Mutations at the interface of a nanobody and ribosomal protein bS20

The starting design was a 120-residue nanobody set against a largely helical, positively charged face of its target, the bacterial small ribosomal subunit protein bS20. All structures and outcomes described here were computed, and none was measured experimentally.

Target sequence: MKKSKSVLKRVRQSEQRRLQNRSNVSRYKTEIKKLEHLIEEKNAEAARATLPSVVATIDKAASKQALSKNSASRKKSSLTRRVNSLA

Starting design: QVQLQESGGGLVQAGGSLRLSCAASGSTSGIDWMGWYRQAPGKEREQVAGIESNGYIDYADSVKGRFTISRDNDTVYLQMNSLKPEDTAVYYCAADPEDPEYGGVLIEYWGQGTQVTVSS

Predicted complex (target, then binder):
């Protein structure tokens, strides 16, 4: 049983959007984990150097709707405070 | 779809204590953050306290040392001591569950609110 061309195109487009969302989510989570690891090691210099790029990644995730604005704001604040506490 | 059920609000005299509870139920793939907001009449809603699944806790400056947040799985508590009239507000529970299909936190869930009134 073959499906219409328009149905097959919509199925492919929907799957591509799911894969892009998962990639966007994986990207910001990976960057957060990298920074959290540096914080746990008490590596203040590397953590401070890495924080701006992680903040930018979180902001990009929010603009791509992979993360809500409030969740992004809370996570940035949490990470910034944790990095600053490493003195 | 997550449902938040708040309890523990009420009327108390200044210097008193209240304990708020909020239980999350429904389909969750994990809740990264849970916390409390409050909104006094004529003011904007503000975050009071929050707790991440990794145990990191954050408090608003106005409640530090008086309020304690704690969490047991998908239930969050707010112990409010040394209450002041300025703490009078509707207190809202909020949660950031991960979407099981996309893995991200796309929607924040809110409780219906519980009134806390502190008389002088």
């Amino acid at each position: 049983m073959k499906k219409s061309k328009s149905v097959l195109k919509r199925v492919r487009q929907s799957e591509q959007r799911r894969l892009q969302n998962r990639s966007n989510v994986s990207r910001y989570k990976t960057e957060i984990k990298k920074l959290e690891h540096l914080i746990e090691e008490k590596n203040a210099e590397a953590a401070r150097a890495t924080l701006p790029s992680v903040v930018a990644t979180i902001d990009k995730a929010a603009s791509k709707q992979a993360l809500s604005k409030n969740s992004a704001s809370r996570k940035k604040s949490s990470l910034t405070r944790r990095v600053n506490s490493l003195a | 779809q997550v449902q938040l059920q708040e309890s523990g609000g009420g009327l108390v005299q200044a210097g008193g204590s209240l304990r708020l509870s909020c239980a999350a139920s429904g389909s969750t793939s994990g809740i990264d953050w849970m916390g409390w907001y409050r909104q006094a009449p004529g003011k904007e809603r503000e975050q009071v306290a929050g707790i991440e699944s990794n145990g990191y806790i954050d408090y608003a400056d106005s409640v530090k040392g008086r309020f304690t947040i704690s969490r047991d799985n998908d239930t969050v508590y707010l112990q409010m001591n040394s209450l002041k009239p300025e703490d009078t507000a509707v207190y809202y529970c909020a949660a950031d569950p991960e979407d099981p299909e996309y893995g991200g936190v796309l929607i924040e869930y809110w409780g219906q609110g519980t009134q806390v009134t502190v008389s002088s």

Residues are numbered sequentially along each chain, without an antibody scheme. The binder's CDR1 residue Trp33 and framework residue Tyr37 met target Arg74, while CDR2 lay along target Lys75, Ser78, Arg81 and Arg82. CDR3 reached from target Arg18, Asn21 and Lys29 across the loop at Ala66 to Ser68, and on to Asn70, Ser71 and Arg74. Each candidate was made from, and compared with, the best design so far, called the current lead.

1. The mutation E108Y replaced a CDR3 glutamate that hydrogen-bonded to target Asn70 and the Ser71 backbone and formed a salt bridge with Arg74. The predicted outcome for binding was a decline. No reliable pose emerged, but a bulky, neutral ring was probably a poor substitute for a carboxylate at this polar site.

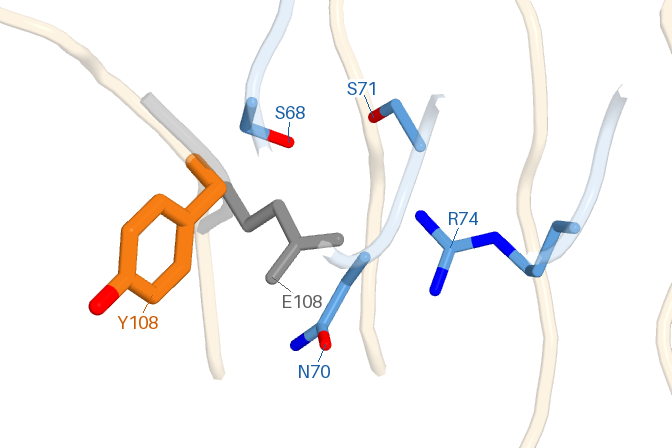
E108Y overlaid on the earlier pose, with the old side chain gray, the new one orange, and target Ser68, Asn70, Ser71 and Arg74 blue. These views use one predicted model apiece and draw its polar contacts as dashes; a bond that most other predictions lack is treated as absent in the text.

2. Candidate E101H changed a CDR3 glutamate that lay against target Arg18 in a salt bridge. It showed a predicted gain in affinity and became the current lead. The histidine made no lasting contact, but the pose shifted: binder Asp32 paired with target Lys75, and binder Leu106 formed a backbone hydrogen bond with target Ala66 and moved its packing to Leu67. Binder Val105 lost its backbone bond to target Ser68. The benefit may have come from this repositioning.

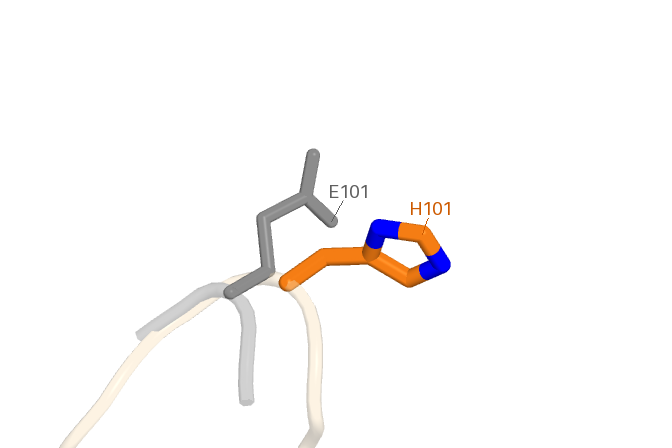
E101H, with the old binder overlaid on the new pose and no target residue near enough to draw.

3. Candidate Y102R altered a CDR3 tyrosine that now had no steady partner on the target. Computed affinity decreased sharply relative to the current lead. The binder could not be placed with confidence, and the contacts offered no explanation.

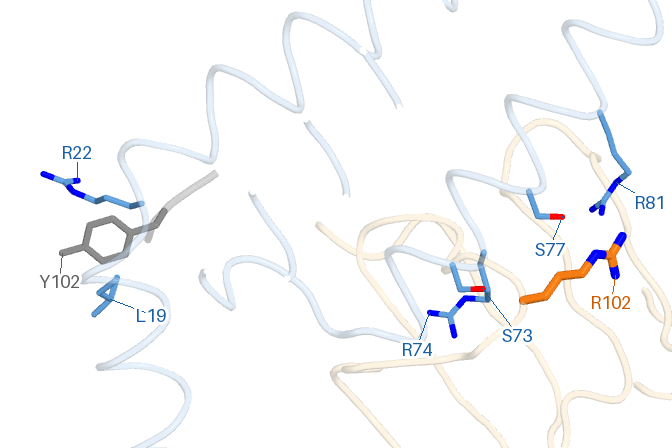
Y102R overlaid on the earlier pose, with target Leu19, Arg22, Ser73, Arg74, Ser77 and Arg81.

4. L106N replaced the CDR3 leucine that rested on target Leu67 and bonded to the Ala66 backbone. If tested, it was expected to come out far behind the current lead. Its pose was uncertain, but a polar amide would plausibly give up the hydrophobic packing that held the two backbones together.

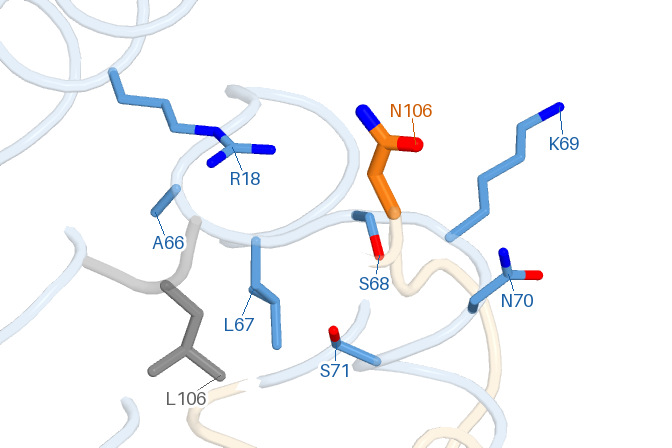
L106N overlaid on the earlier pose, with target Arg18 and Ala66 through Ser71.

5. Y109Q changed a CDR3 tyrosine with no persistent target contact. Its modelled affinity appeared higher than that of the current lead, and it was carried forward with E101H. The glutamine made no stable contact either. Elsewhere, binder Asn54 gained a hydrogen bond to target Glu36, while binder Glu52 and Glu108 lost their salt bridges to target Lys75 and Arg74, respectively. The effect was presumably indirect.

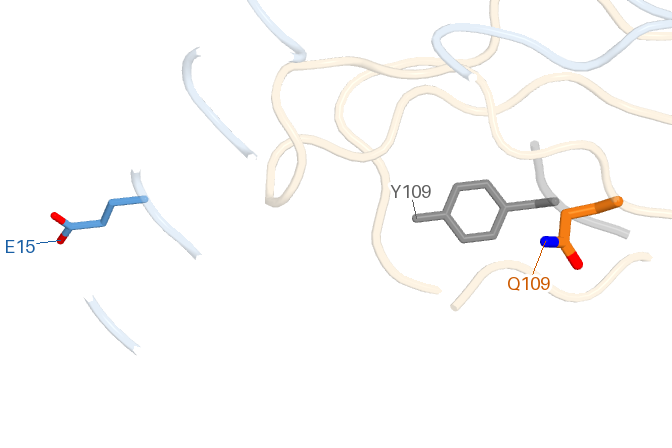
Y109Q, shown with target Glu15.

6. The mutation H101Y was made where the binder's histidine only grazed target Arg18. The predicted result was a decline in binding. The tyrosine packed against target Asn21 and Val25 and hydrogen-bonded to the backbones of Gln65 and Ala66. However, the pose moved, and among other changes binder Asp32 left target Lys75, and binder Tyr102 and Val105 lost their contacts with target Asn21. As with the original glutamate, engaging the target from this position may have imposed a less favorable placement.

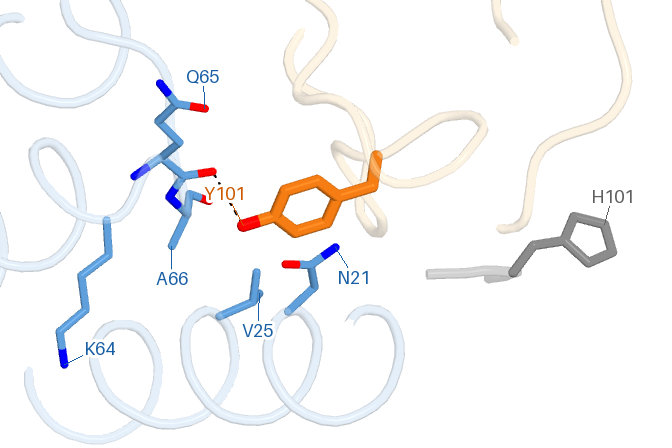
H101Y in the new pose, with target Asn21, Val25, Lys64, Gln65 and Ala66.

7. Candidate V105F enlarged a CDR3 valine that sat against target Asn21 and Ala66. It showed a large loss in computed affinity. The phenylalanine kept both partners and reached target Gln65, but hydrogen bonds from binder Tyr102 to target Asn21 and from binder Asn54 to target Glu36 disappeared. Although CDR2 gained other contacts, the ring was probably too large for this site.

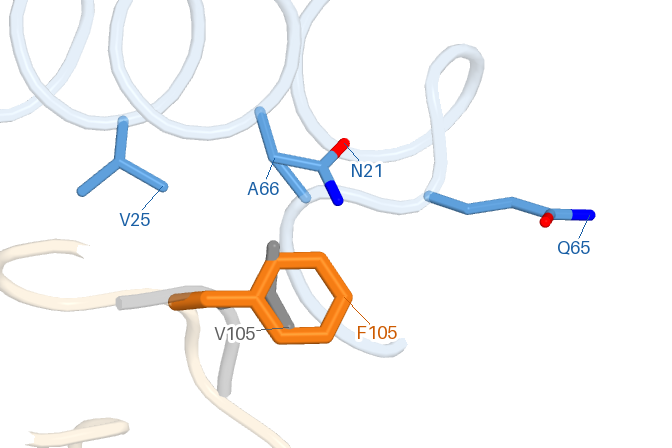
V105F, shown with target Asn21, Val25, Gln65 and Ala66.

8. Candidate Y56D replaced the CDR2 tyrosine lying on target Ser78 and Arg82. Predicted affinity decreased relative to the current lead. The aspartate hydrogen-bonded to target Ser78 and formed a salt bridge with Arg81, but no longer covered Arg82. These polar contacts, which compete with water, apparently did not repay the lost packing.

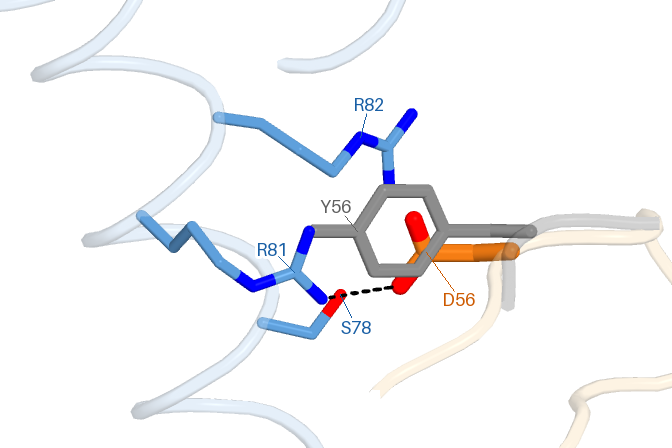
Y56D, shown with target Ser78, Arg81 and Arg82.

9. W33M exchanged the CDR1 tryptophan that pressed against target Arg74. The prediction put it far behind the current lead. Methionine still touched that arginine, while binder Glu52 regained target Lys75 and binder Asn54 lost target Glu36. A broad aromatic ring can offer arginine a cation–π interaction, which a flexible thioether probably could not replace.

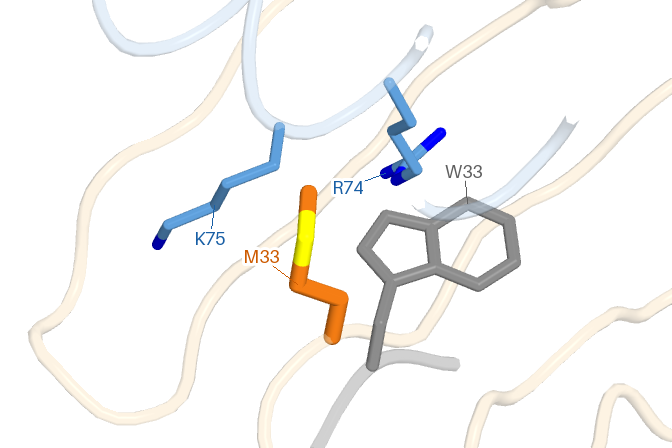
W33M, shown with target Arg74 and Lys75.

10. Y56L again changed the binder tyrosine covering target Ser78 and Arg82. Its modelled affinity seemed about the same as that of the current lead, which was retained. Leucine kept the packing on target Arg82, although binder Asn54 lost its bond to target Glu36. Taken with Y56D, this suggested that nonpolar bulk mattered more here than aromaticity.

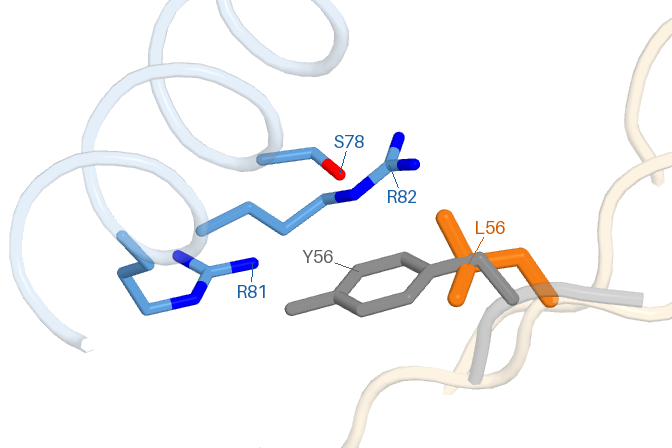
Y56L, shown with target Ser78, Arg81 and Arg82.

11. The mutation E108I removed the binder glutamate that now lay against target Ser68 and Asn70 and hydrogen-bonded to the latter. The computed outcome for binding was a steep decline, with no dependable pose. The lead already lacked this residue's salt bridge to target Arg74, so isoleucine's inability to bond with Asn70 was a likelier cause.

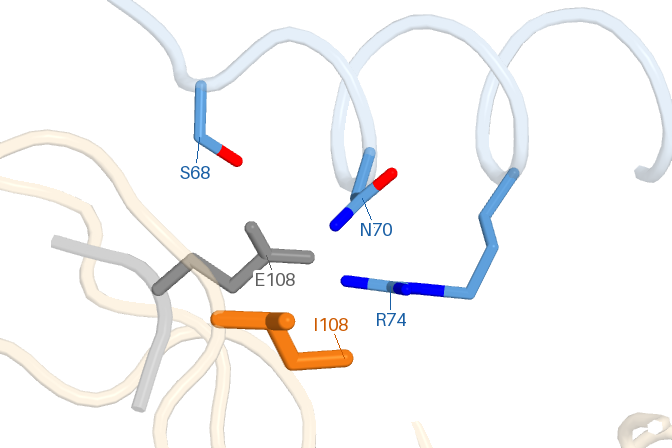
E108I overlaid on the earlier pose, with target Ser68, Asn70 and Arg74.

12. Candidate G103K added a side chain to a CDR3 glycine that lightly brushed target Arg18, Asn21, Arg22 and Val25. It showed essentially no change in predicted affinity and was not kept. The lysine found no regular partner, and the pose shifted. Binder Asp32 replaced binder Glu98 in the salt bridge with target Lys29, and binder Glu52 took over target Lys75. These exchanges may have roughly cancelled.

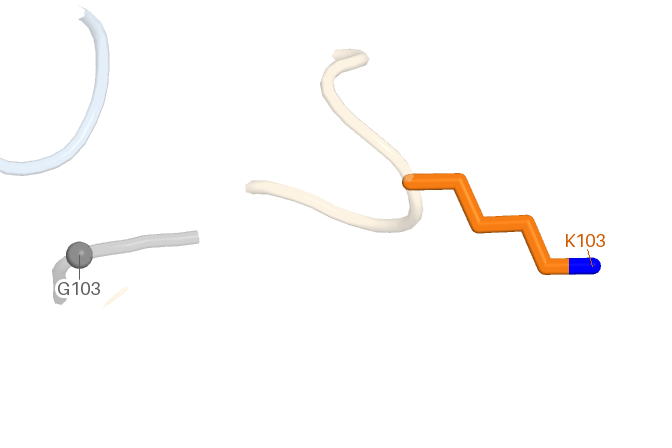
G103K, with the old binder overlaid on the new pose and no target residue near enough to draw.

13. Candidate E52L replaced a CDR2 glutamate that hydrogen-bonded to target Ser78 but sat near the similarly charged target Glu36. Modelled affinity decreased relative to the current lead. Leucine made no steady contact, and the links from binder Asp32 to target Lys75 and from binder Asn54 to target Glu36 were lost. This polar network was apparently worth more than relief from the repulsion.

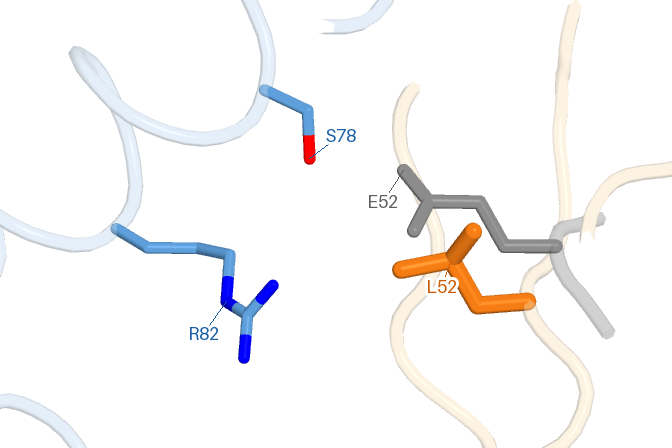
E52L, shown with target Ser78 and Arg82.

14. L106D put a charge in place of the binder leucine that contacted target Leu67 and the Ala66 backbone. In a test, it would be expected to fall far behind the current lead. The aspartate held neither contact. As with asparagine, a polar side chain seemed unable to anchor CDR3 on this loop, even though its charge complemented the target as a whole.

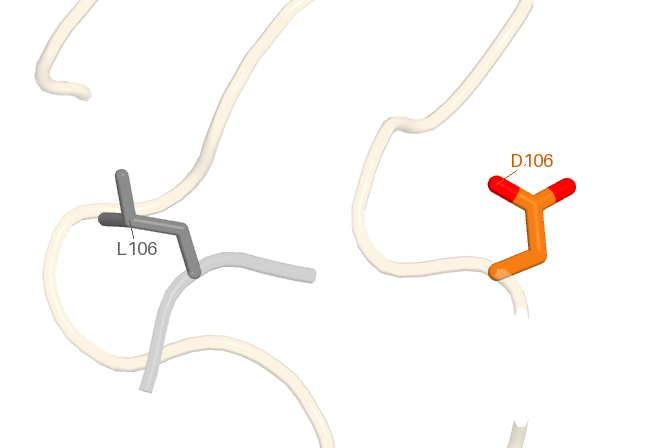
L106D, with the old binder overlaid on the new pose and no target residue near enough to draw.

15. Y102R was tried again, now in a lead carrying Y109Q, where the tyrosine's backbone hydrogen-bonded to target Asn21. Its predicted affinity appeared higher, and it became the current lead. Arginine kept the backbone bond and added no contact, leaving the gain unexplained. The contrast with candidate 3 suggested that its value depended on how the rest of CDR3 was arranged.

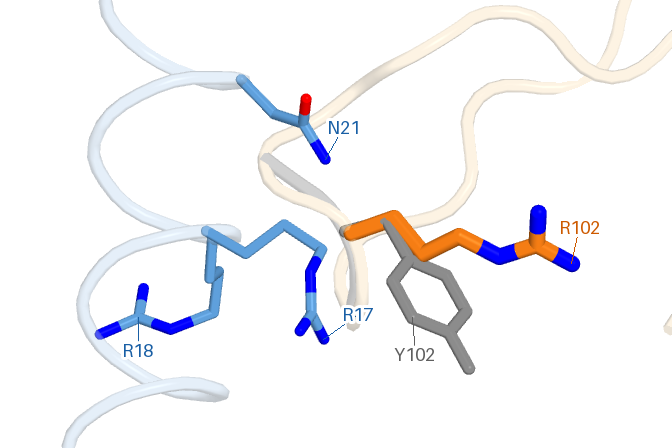
Y102R, shown with target Arg17, Arg18 and Asn21.

16. The mutation E108L replaced the binder glutamate still touching target Ser68 and bonded to Asn70. The predicted outcome for binding was a large decline, and no trustworthy pose was obtained. Together with tyrosine and isoleucine, leucine pointed to a need for a compact hydrogen-bond acceptor here.

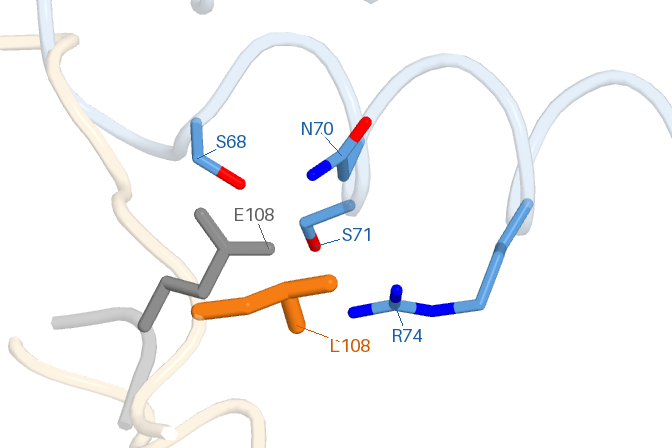
E108L overlaid on the earlier pose, with target Ser68, Asn70, Ser71 and Arg74.

17. Candidate V105A shortened the binder valine nestled against target Asn21 and Ala66. It showed a loss in computed affinity. Alanine reached only target Ala66, and binder Arg102 lost its backbone bond to target Asn21, although binder Glu108 regained target Arg74. With phenylalanine also disfavored, the site seemed to suit an intermediate size.

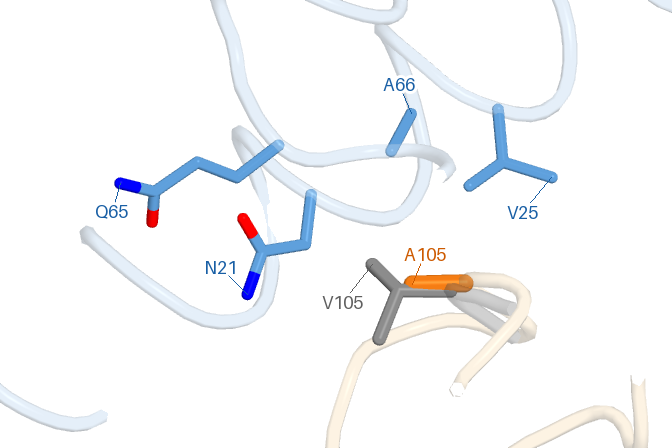
V105A, shown with target Asn21, Val25, Gln65 and Ala66.

The best design overall was E101H/Y102R/Y109Q, from candidate 15. It had a confidently modelled interface and was predicted to bind far better than the starting design.

Final design: QVQLQESGGGLVQAGGSLRLSCAASGSTSGIDWMGWYRQAPGKEREQVAGIESNGYIDYADSVKGRFTISRDNDTVYLQMNSLKPEDTAVYYCAADPEDPHRGGVLIEQWGQGTQVTVSS

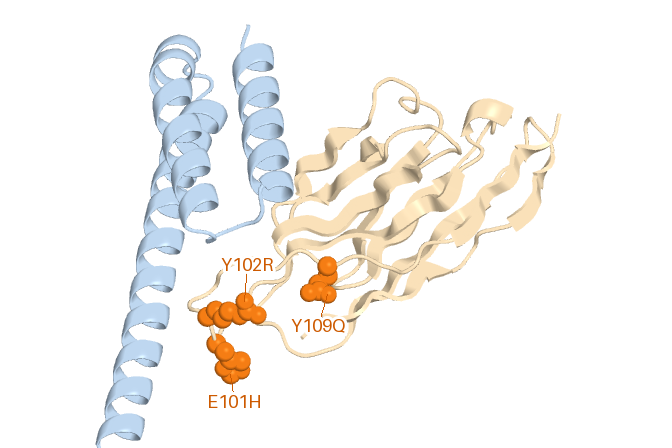
The final complex, with the target pale blue, the binder pale orange and the side chains of E101H/Y102R/Y109Q as orange spheres.

Against this target, the predictions favored a binder that surrounded target Arg74 with an aromatic residue at position 33, supported by the unvaried binder residues Tyr37, Gln47 and Asp96. In CDR3 they favored valine at 105 against target Asn21 and Ala66, hydrophobic leucine at 106 against target Leu67, and glutamate at 108 bonded to target Asn70. In CDR2 they favored glutamate at 52 for target Ser78, and tyrosine or leucine at 56 to cover target Arg82. Binder Asp32, Asp58 and Glu98 supplied further salt bridges, though their importance was not probed.

The predictions disfavored trading packing for acidic groups at binder positions 56 and 106, despite the target's positive charge. They also disfavored methionine at 33, a larger or smaller residue at 105, and hydrophobic replacements at 52 or 108. The predicted gains came from His101, Gln109 and, only once Gln109 was present, Arg102, all binder side chains with little direct hold on the target.